Reshaping a minibinder for a universal stress protein

A methionine on the target, a universal stress protein from Desulfovibrio vulgaris, offered a binder two kinds of grip: a nonpolar side chain to pack against and a backbone available for hydrogen bonding. It belonged to a hydrophobic patch bordered by charged residues.

Target sequence: MKLLVPYDGSPQSDKALDTAVHLAQGMGGAIVVVNVVPDLCLMSEEIPAGDCDAVSRALDMNGSVALHRAGEKLKGSGVEVETVMKSGRIVDSILDVAQERSIDCIVIGAHGRHKALRMLLGSVSSKVAELSSCNVLIVK

Starting binder, 66 residues: MIQIFPIGDNLLLVKVDGEYYVVFKSEGGRYKAIIINVFKGKKVARVESDSLDYVLDYVKDFLESQ

Computed backbone of the complex, before any changes:
């Protein structure tokens, strides 16, 4: 059984990662951890072209640090782990990795928007659950 | 969760809960911010002013209304 964990170092993604580790330990599964780096320069022309490399590099480094932290947390767990960094649209990239890696279940944290009325299910987790062809476990 | 990325002397990138990124830029005594919703993949707001406080308040008010 192969689990996919979208991970960005947030408390919600930490909870998802912890849940995935426990599930994988119980059933002898493997984990793929994905960080998606948004391409801000493609999303807005108002970021000066001269700044795009520096913006991309900062976000790539942030993603690399997050993935390294996830790898460190899984050391000694006995679970096989692969880390993947993707650039692009958040939901699409998660779903692409799920297909590319033949994922059986996506384990994703509830996205926390700080407006109280919409905090329980974030738009990423809702869209992943709606559009995924494999099972999705939302961790609250 | 808010993460702040200083980029050179006059650009600040702010990540808000993984959904919003705010790009603050200062140049020639003017302050500009753009707000990008990465789930929608596009800019959703912008503001520019000679007053830093005005730009910061605009961004705060916009994000709180979302």

All structures here were computed, and every statement about binding rests on a prediction for the interface, not on a measurement.

In the starting model, binder Leu13, Tyr21, Ile36 and Val38 covered the patch formed by target Pro38, Leu40, Met43 and Leu59, while basic binder side chains paired with target Glu46 and Asp51. Each mutant was built on the best design so far, called the reference, and compared with it.

The predicted affinity of the E19K+K42R mutant came out behind that of the starting design. Binder Glu19 had formed a salt bridge with target Arg113, while binder Lys42 only grazed target Met43. The mutant could not be placed reliably on the target. Repulsion between lysine and arginine was a plausible cause, although this pair did not separate the two substitutions.

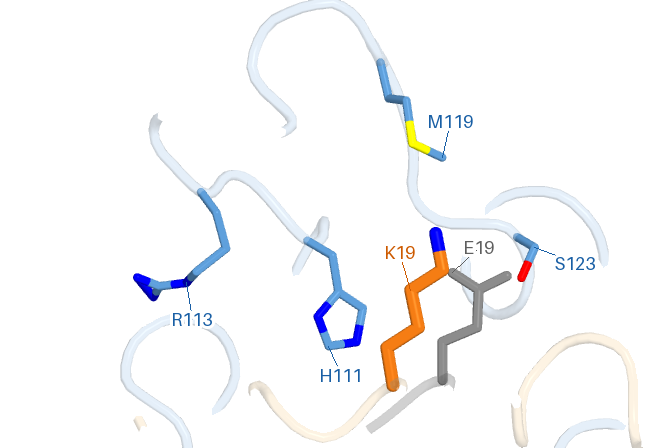
E19K near target His111, Arg113 and Ser123, with the old side chain gray, the new one orange and target residues blue. In every panel, a dashed line is a polar contact in that particular model; only those that persist from model to model count as bonds in the text.

Following N10D, the modelled complex was about equally stable. Neither asparagine nor aspartate in this binder loop kept contact with the target, so the added charge apparently had little to act on. The reference stayed unchanged.

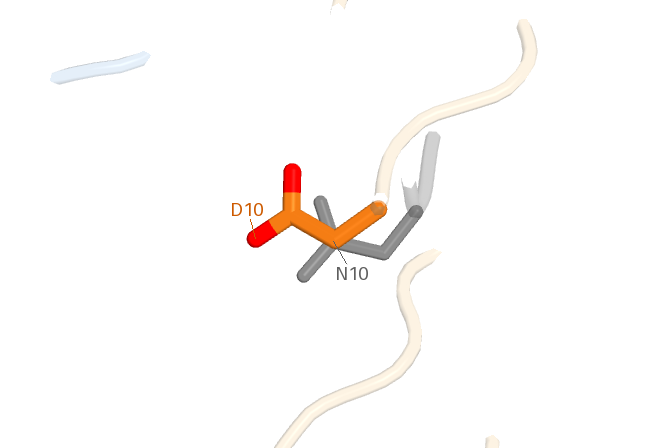
N10D, with no target residue near enough to draw.

Q3H made predicted binding weaker. Gln3, on the binder's first strand, had only brushed target Asn62, and the histidine mutant had no dependable bound arrangement. So faint a contact did not explain the loss.

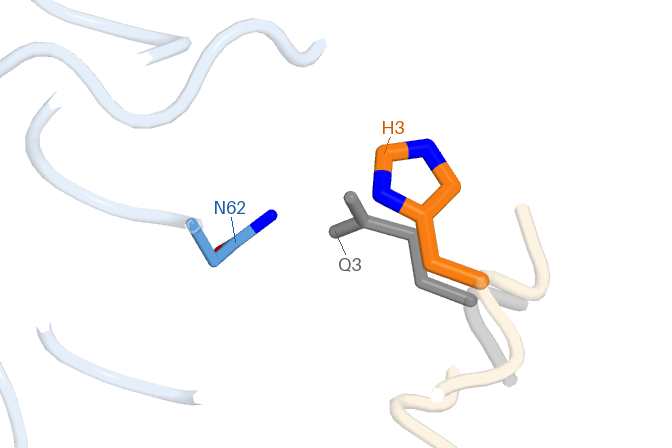
Q3H beside target Asn62.

Set against the reference, E19N fell behind in computed affinity. The shorter, neutral asparagine could not reproduce the salt bridge from binder Glu19 to target Arg113, and the binder's placement again became uncertain. This suggested that losing the glutamate was costly even without a charge reversal.

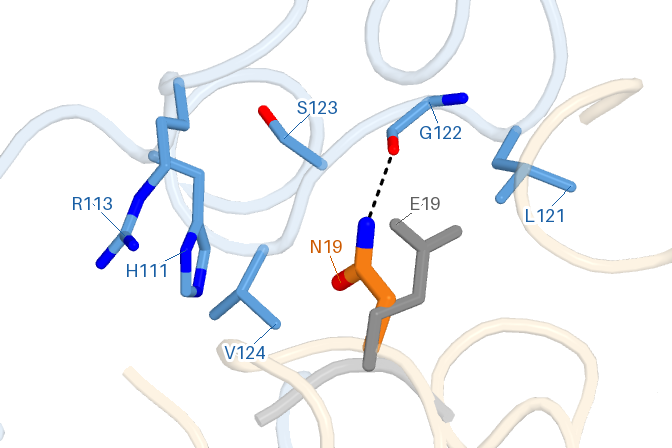
E19N with target His111, Arg113 and Ser123.

With G8K, the complex was predicted to be more stable, and this mutant became the reference. Gly8, on the binder's first strand, had made no lasting contact. Lysine formed a salt bridge with target Asp51 and a hydrogen bond to the backbone of target Gly50. Its long, positive side chain suited this acidic edge, apparently outweighing the lost packing between binder Ile7 and target Val55.

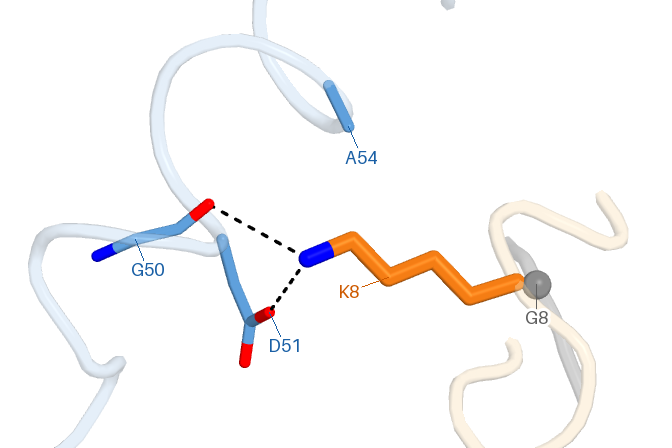
G8K with target Gly50, Asp51 and Ala54.

F39V+K42R strengthened predicted binding, and both substitutions were carried forward. In the reference, binder loop residue Phe39 rested against target Val124; the smaller valine touched Ser123 and Lys127 as well. Binder Arg42, like the lysine before it, hardly reached target Met43, and elsewhere binder Lys15 gained a salt bridge to target Asp8. A compact side chain may have seated the loop better, but neither substitution was tested alone.

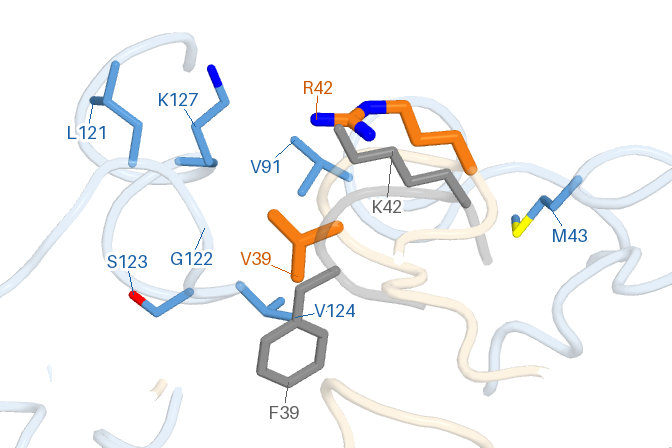
F39V+K42R with target Met43, Ser123, Val124 and Lys127.

The modelled affinity of V16E+V39N came out far behind the reference. Binder Asn39 hydrogen-bonded to target Ser123 and still touched Val124, but no longer Lys127, and binder Met1 lost contact with target Ser10. Position 16, on the binder's second strand, had no steady target contact in either form. A charge there may have disturbed the binder's fold, or the polar asparagine may have suited its site poorly.

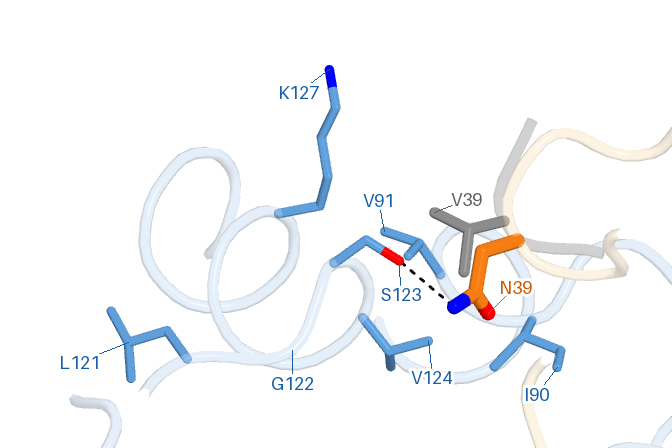
V39N with target Ser123, Val124 and Lys127.

Following V38Y, the computed complex was much less stable. Binder Val38 had nestled against target Pro38, Met43 and Ile90. Tyrosine kept the latter two but lost Pro38, and the hydrogen bond from binder Lys8 to target Gly50 also disappeared. The ring was probably too large for this spot and shifted the binder.

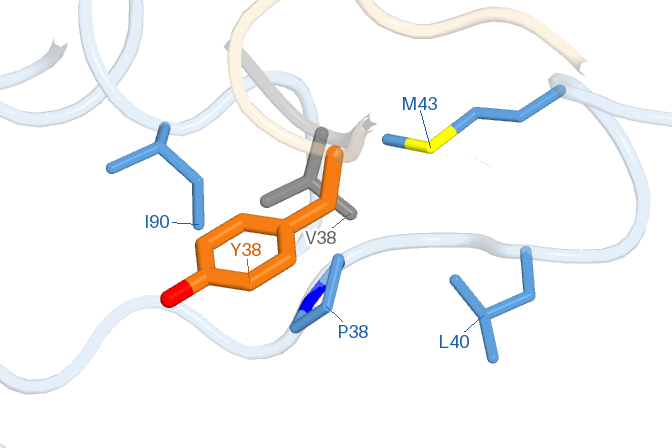
V38Y among target Pro38, Leu40, Met43 and Ile90.

I34M weakened predicted binding. Ile34, on the binder's fourth strand, lay against target Glu46, and methionine reached Ile47 too. Binder Tyr20 and Leu63 gained contacts with target Arg113, but binder Lys32 lost its salt bridge to target Glu46. That loss, or the cost of ordering a flexible methionine, may have outweighed the additions.

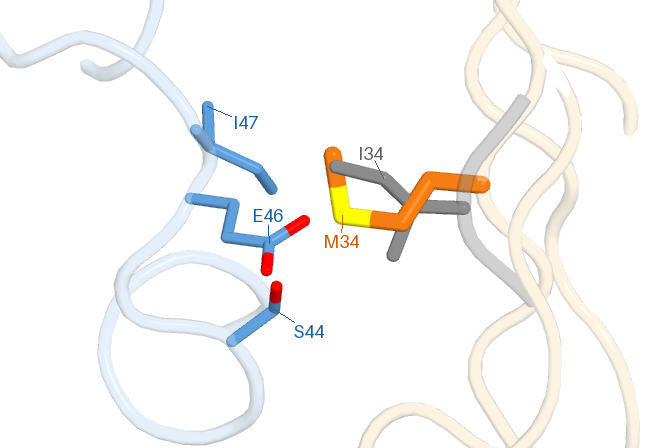
I34M with target Ser44, Glu46 and Ile47.

In expected affinity, D17E+E19K trailed the reference by a wide margin. Binder Asp17 had only skimmed target Arg113, whereas binder Glu19 formed a salt bridge with it and lay against target Ser123. No trustworthy bound structure emerged. Although the effect of D17E was not isolated, the result agreed with the earlier replacements of Glu19.

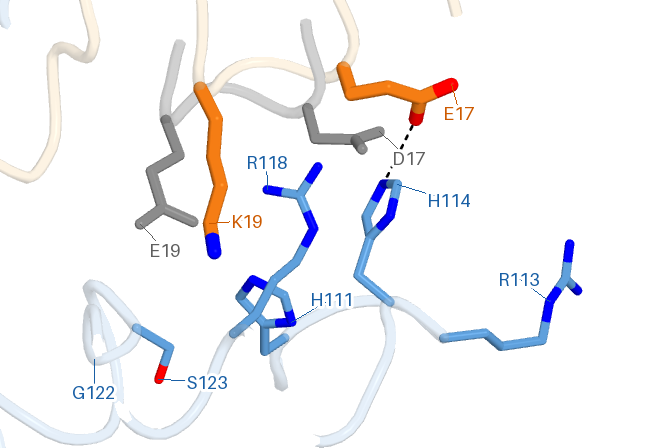
D17E+E19K with target His111, Arg113, Arg118 and Ser123.

After K40E, the modelled complex was more stable, and the mutant became the reference. Binder Lys40 had scarcely met target Arg89, while Glu40 made a backbone hydrogen bond with it. Exchanging a positive charge for a negative one near an arginine probably helped the loop settle, although no salt bridge appeared.

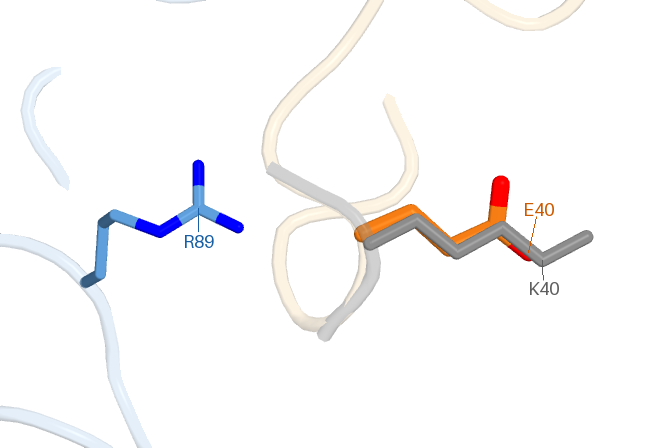
K40E beside target Arg89.

Q66Y made computed binding weaker. The binder's last residue exchanged a backbone hydrogen bond to target Lys115 for one to Arg118, and binder Met1 gained packing against target Pro11. These contacts gave no clear reason for the decline.

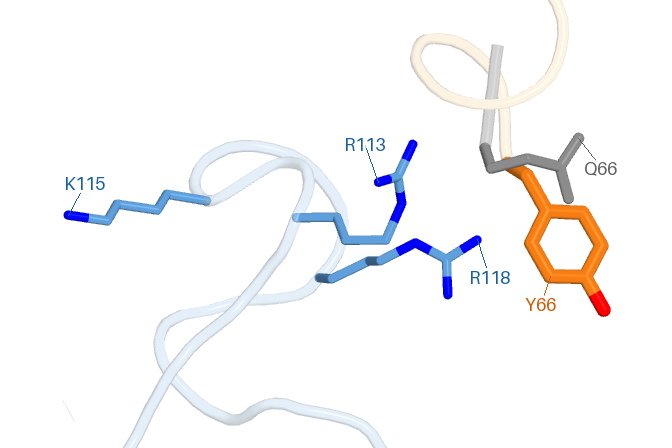
Q66Y with target Arg113, Lys115 and Arg118.

The predicted affinity of S65N came out about even with the reference, and serine stayed. Both small polar side chains at this position in the binder's helix made only glancing contact with target Lys115.

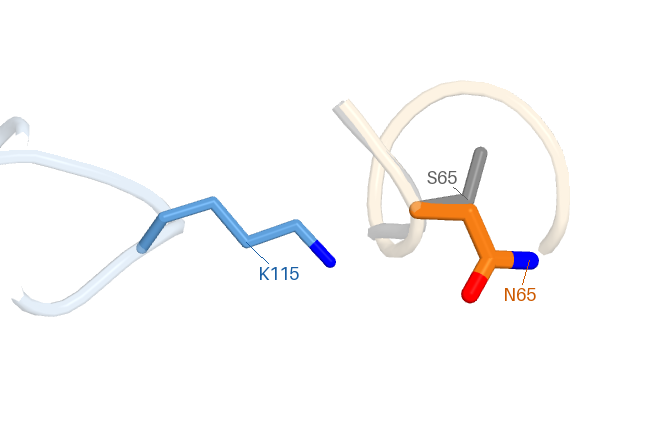
S65N beside target Lys115.

Following I34L+K43Q, the complex was predicted to be more stable, and both substitutions were kept. Binder Leu34 touched target Ile47 as well as Glu46. Gln43, on the binder's fifth strand, preserved the backbone-to-backbone hydrogen bond with target Met43, but traded lysine's salt bridge to target Glu46 for hydrogen bonds to Ser44 and Glu46 and packing against Ser44. Binder Lys32 lost its salt bridge, as with I34M, so that loss alone did not decide the outcome. Glutamine's ability to donate and accept hydrogen bonds, leucine's shape, or both may have made the difference.

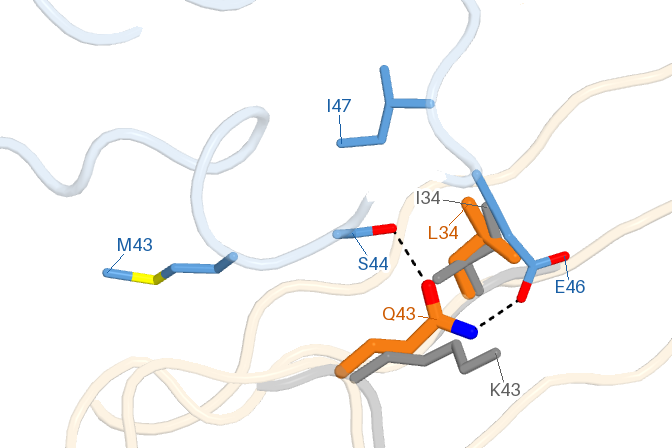
I34L+K43Q with target Met43, Ser44, Glu46 and Ile47.

K15E left predicted binding essentially no different and was not kept. Binder Lys15 had formed a salt bridge with target Asp8, and glutamate put two negative charges close together instead. The pairing seemingly contributed little, perhaps because water would screen it.

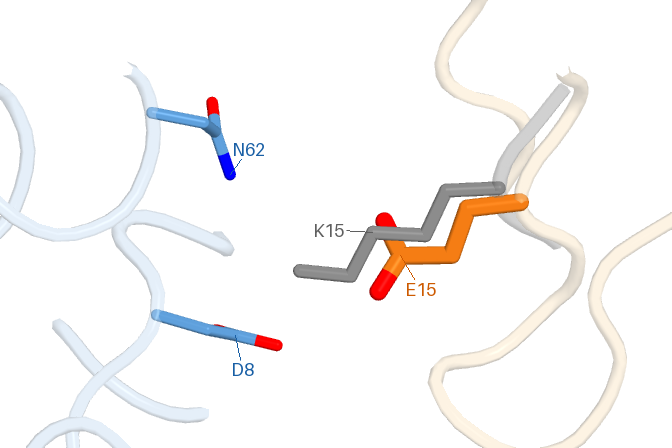
K15E with target Asp8 and Asn62.

Set against the reference, Y20F+K60R was roughly level in computed affinity and was not adopted. Neither binder position, one on the third strand and one on the helix, held a steady target contact before or after these conservative changes.

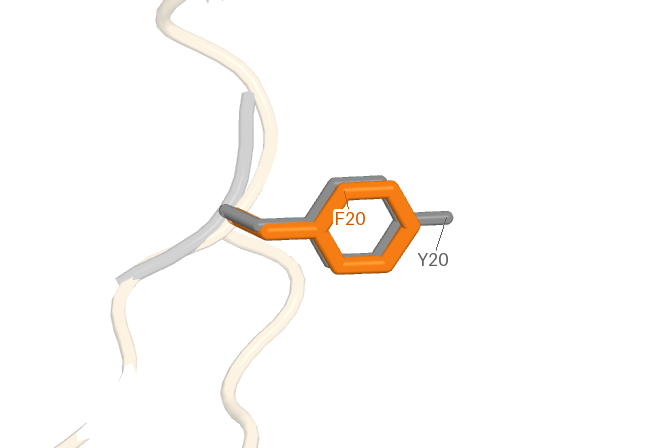
Y20F, with no target residue close enough to show.

The best design overall carried G8K+I34L+F39V+K40E+K42R+K43Q. Its interface was modelled with confidence, and it was predicted to bind far better than the start.

Final sequence: MIQIFPIKDNLLLVKVDGEYYVVFKSEGGRYKALIINVVEGRQVARVESDSLDYVLDYVKDFLESQ

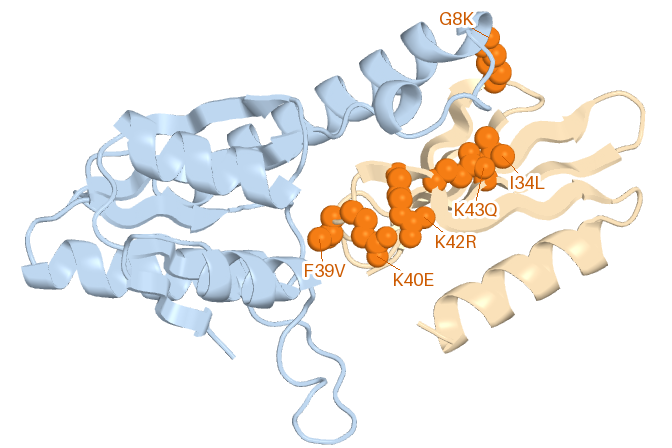
The final complex, with the target pale blue, the binder pale orange and side chains that differ from the start as orange spheres.

For this target, the predictions favored a hydrophobic center, with binder Leu13, Tyr21, Ile36 and Val38 over target Pro38, Leu40, Met43 and Leu59. They preferred compact nonpolar residues at binder positions 38 and 39. Around that center, they favored lysine at binder position 8 facing target Asp51, glutamate at 40 near target Arg89, and Leu34 together with Gln43 along the target stretch from Met43 to Ile47. Glutamate was also favored at binder position 19, although in the final model it bonded to target Ser123 instead of Arg113.

The predictions argued against replacing binder Glu19 with lysine or asparagine, against tyrosine at 38 or 66, methionine at 34 and histidine at 3, and against making positions 16 and 39 polar together.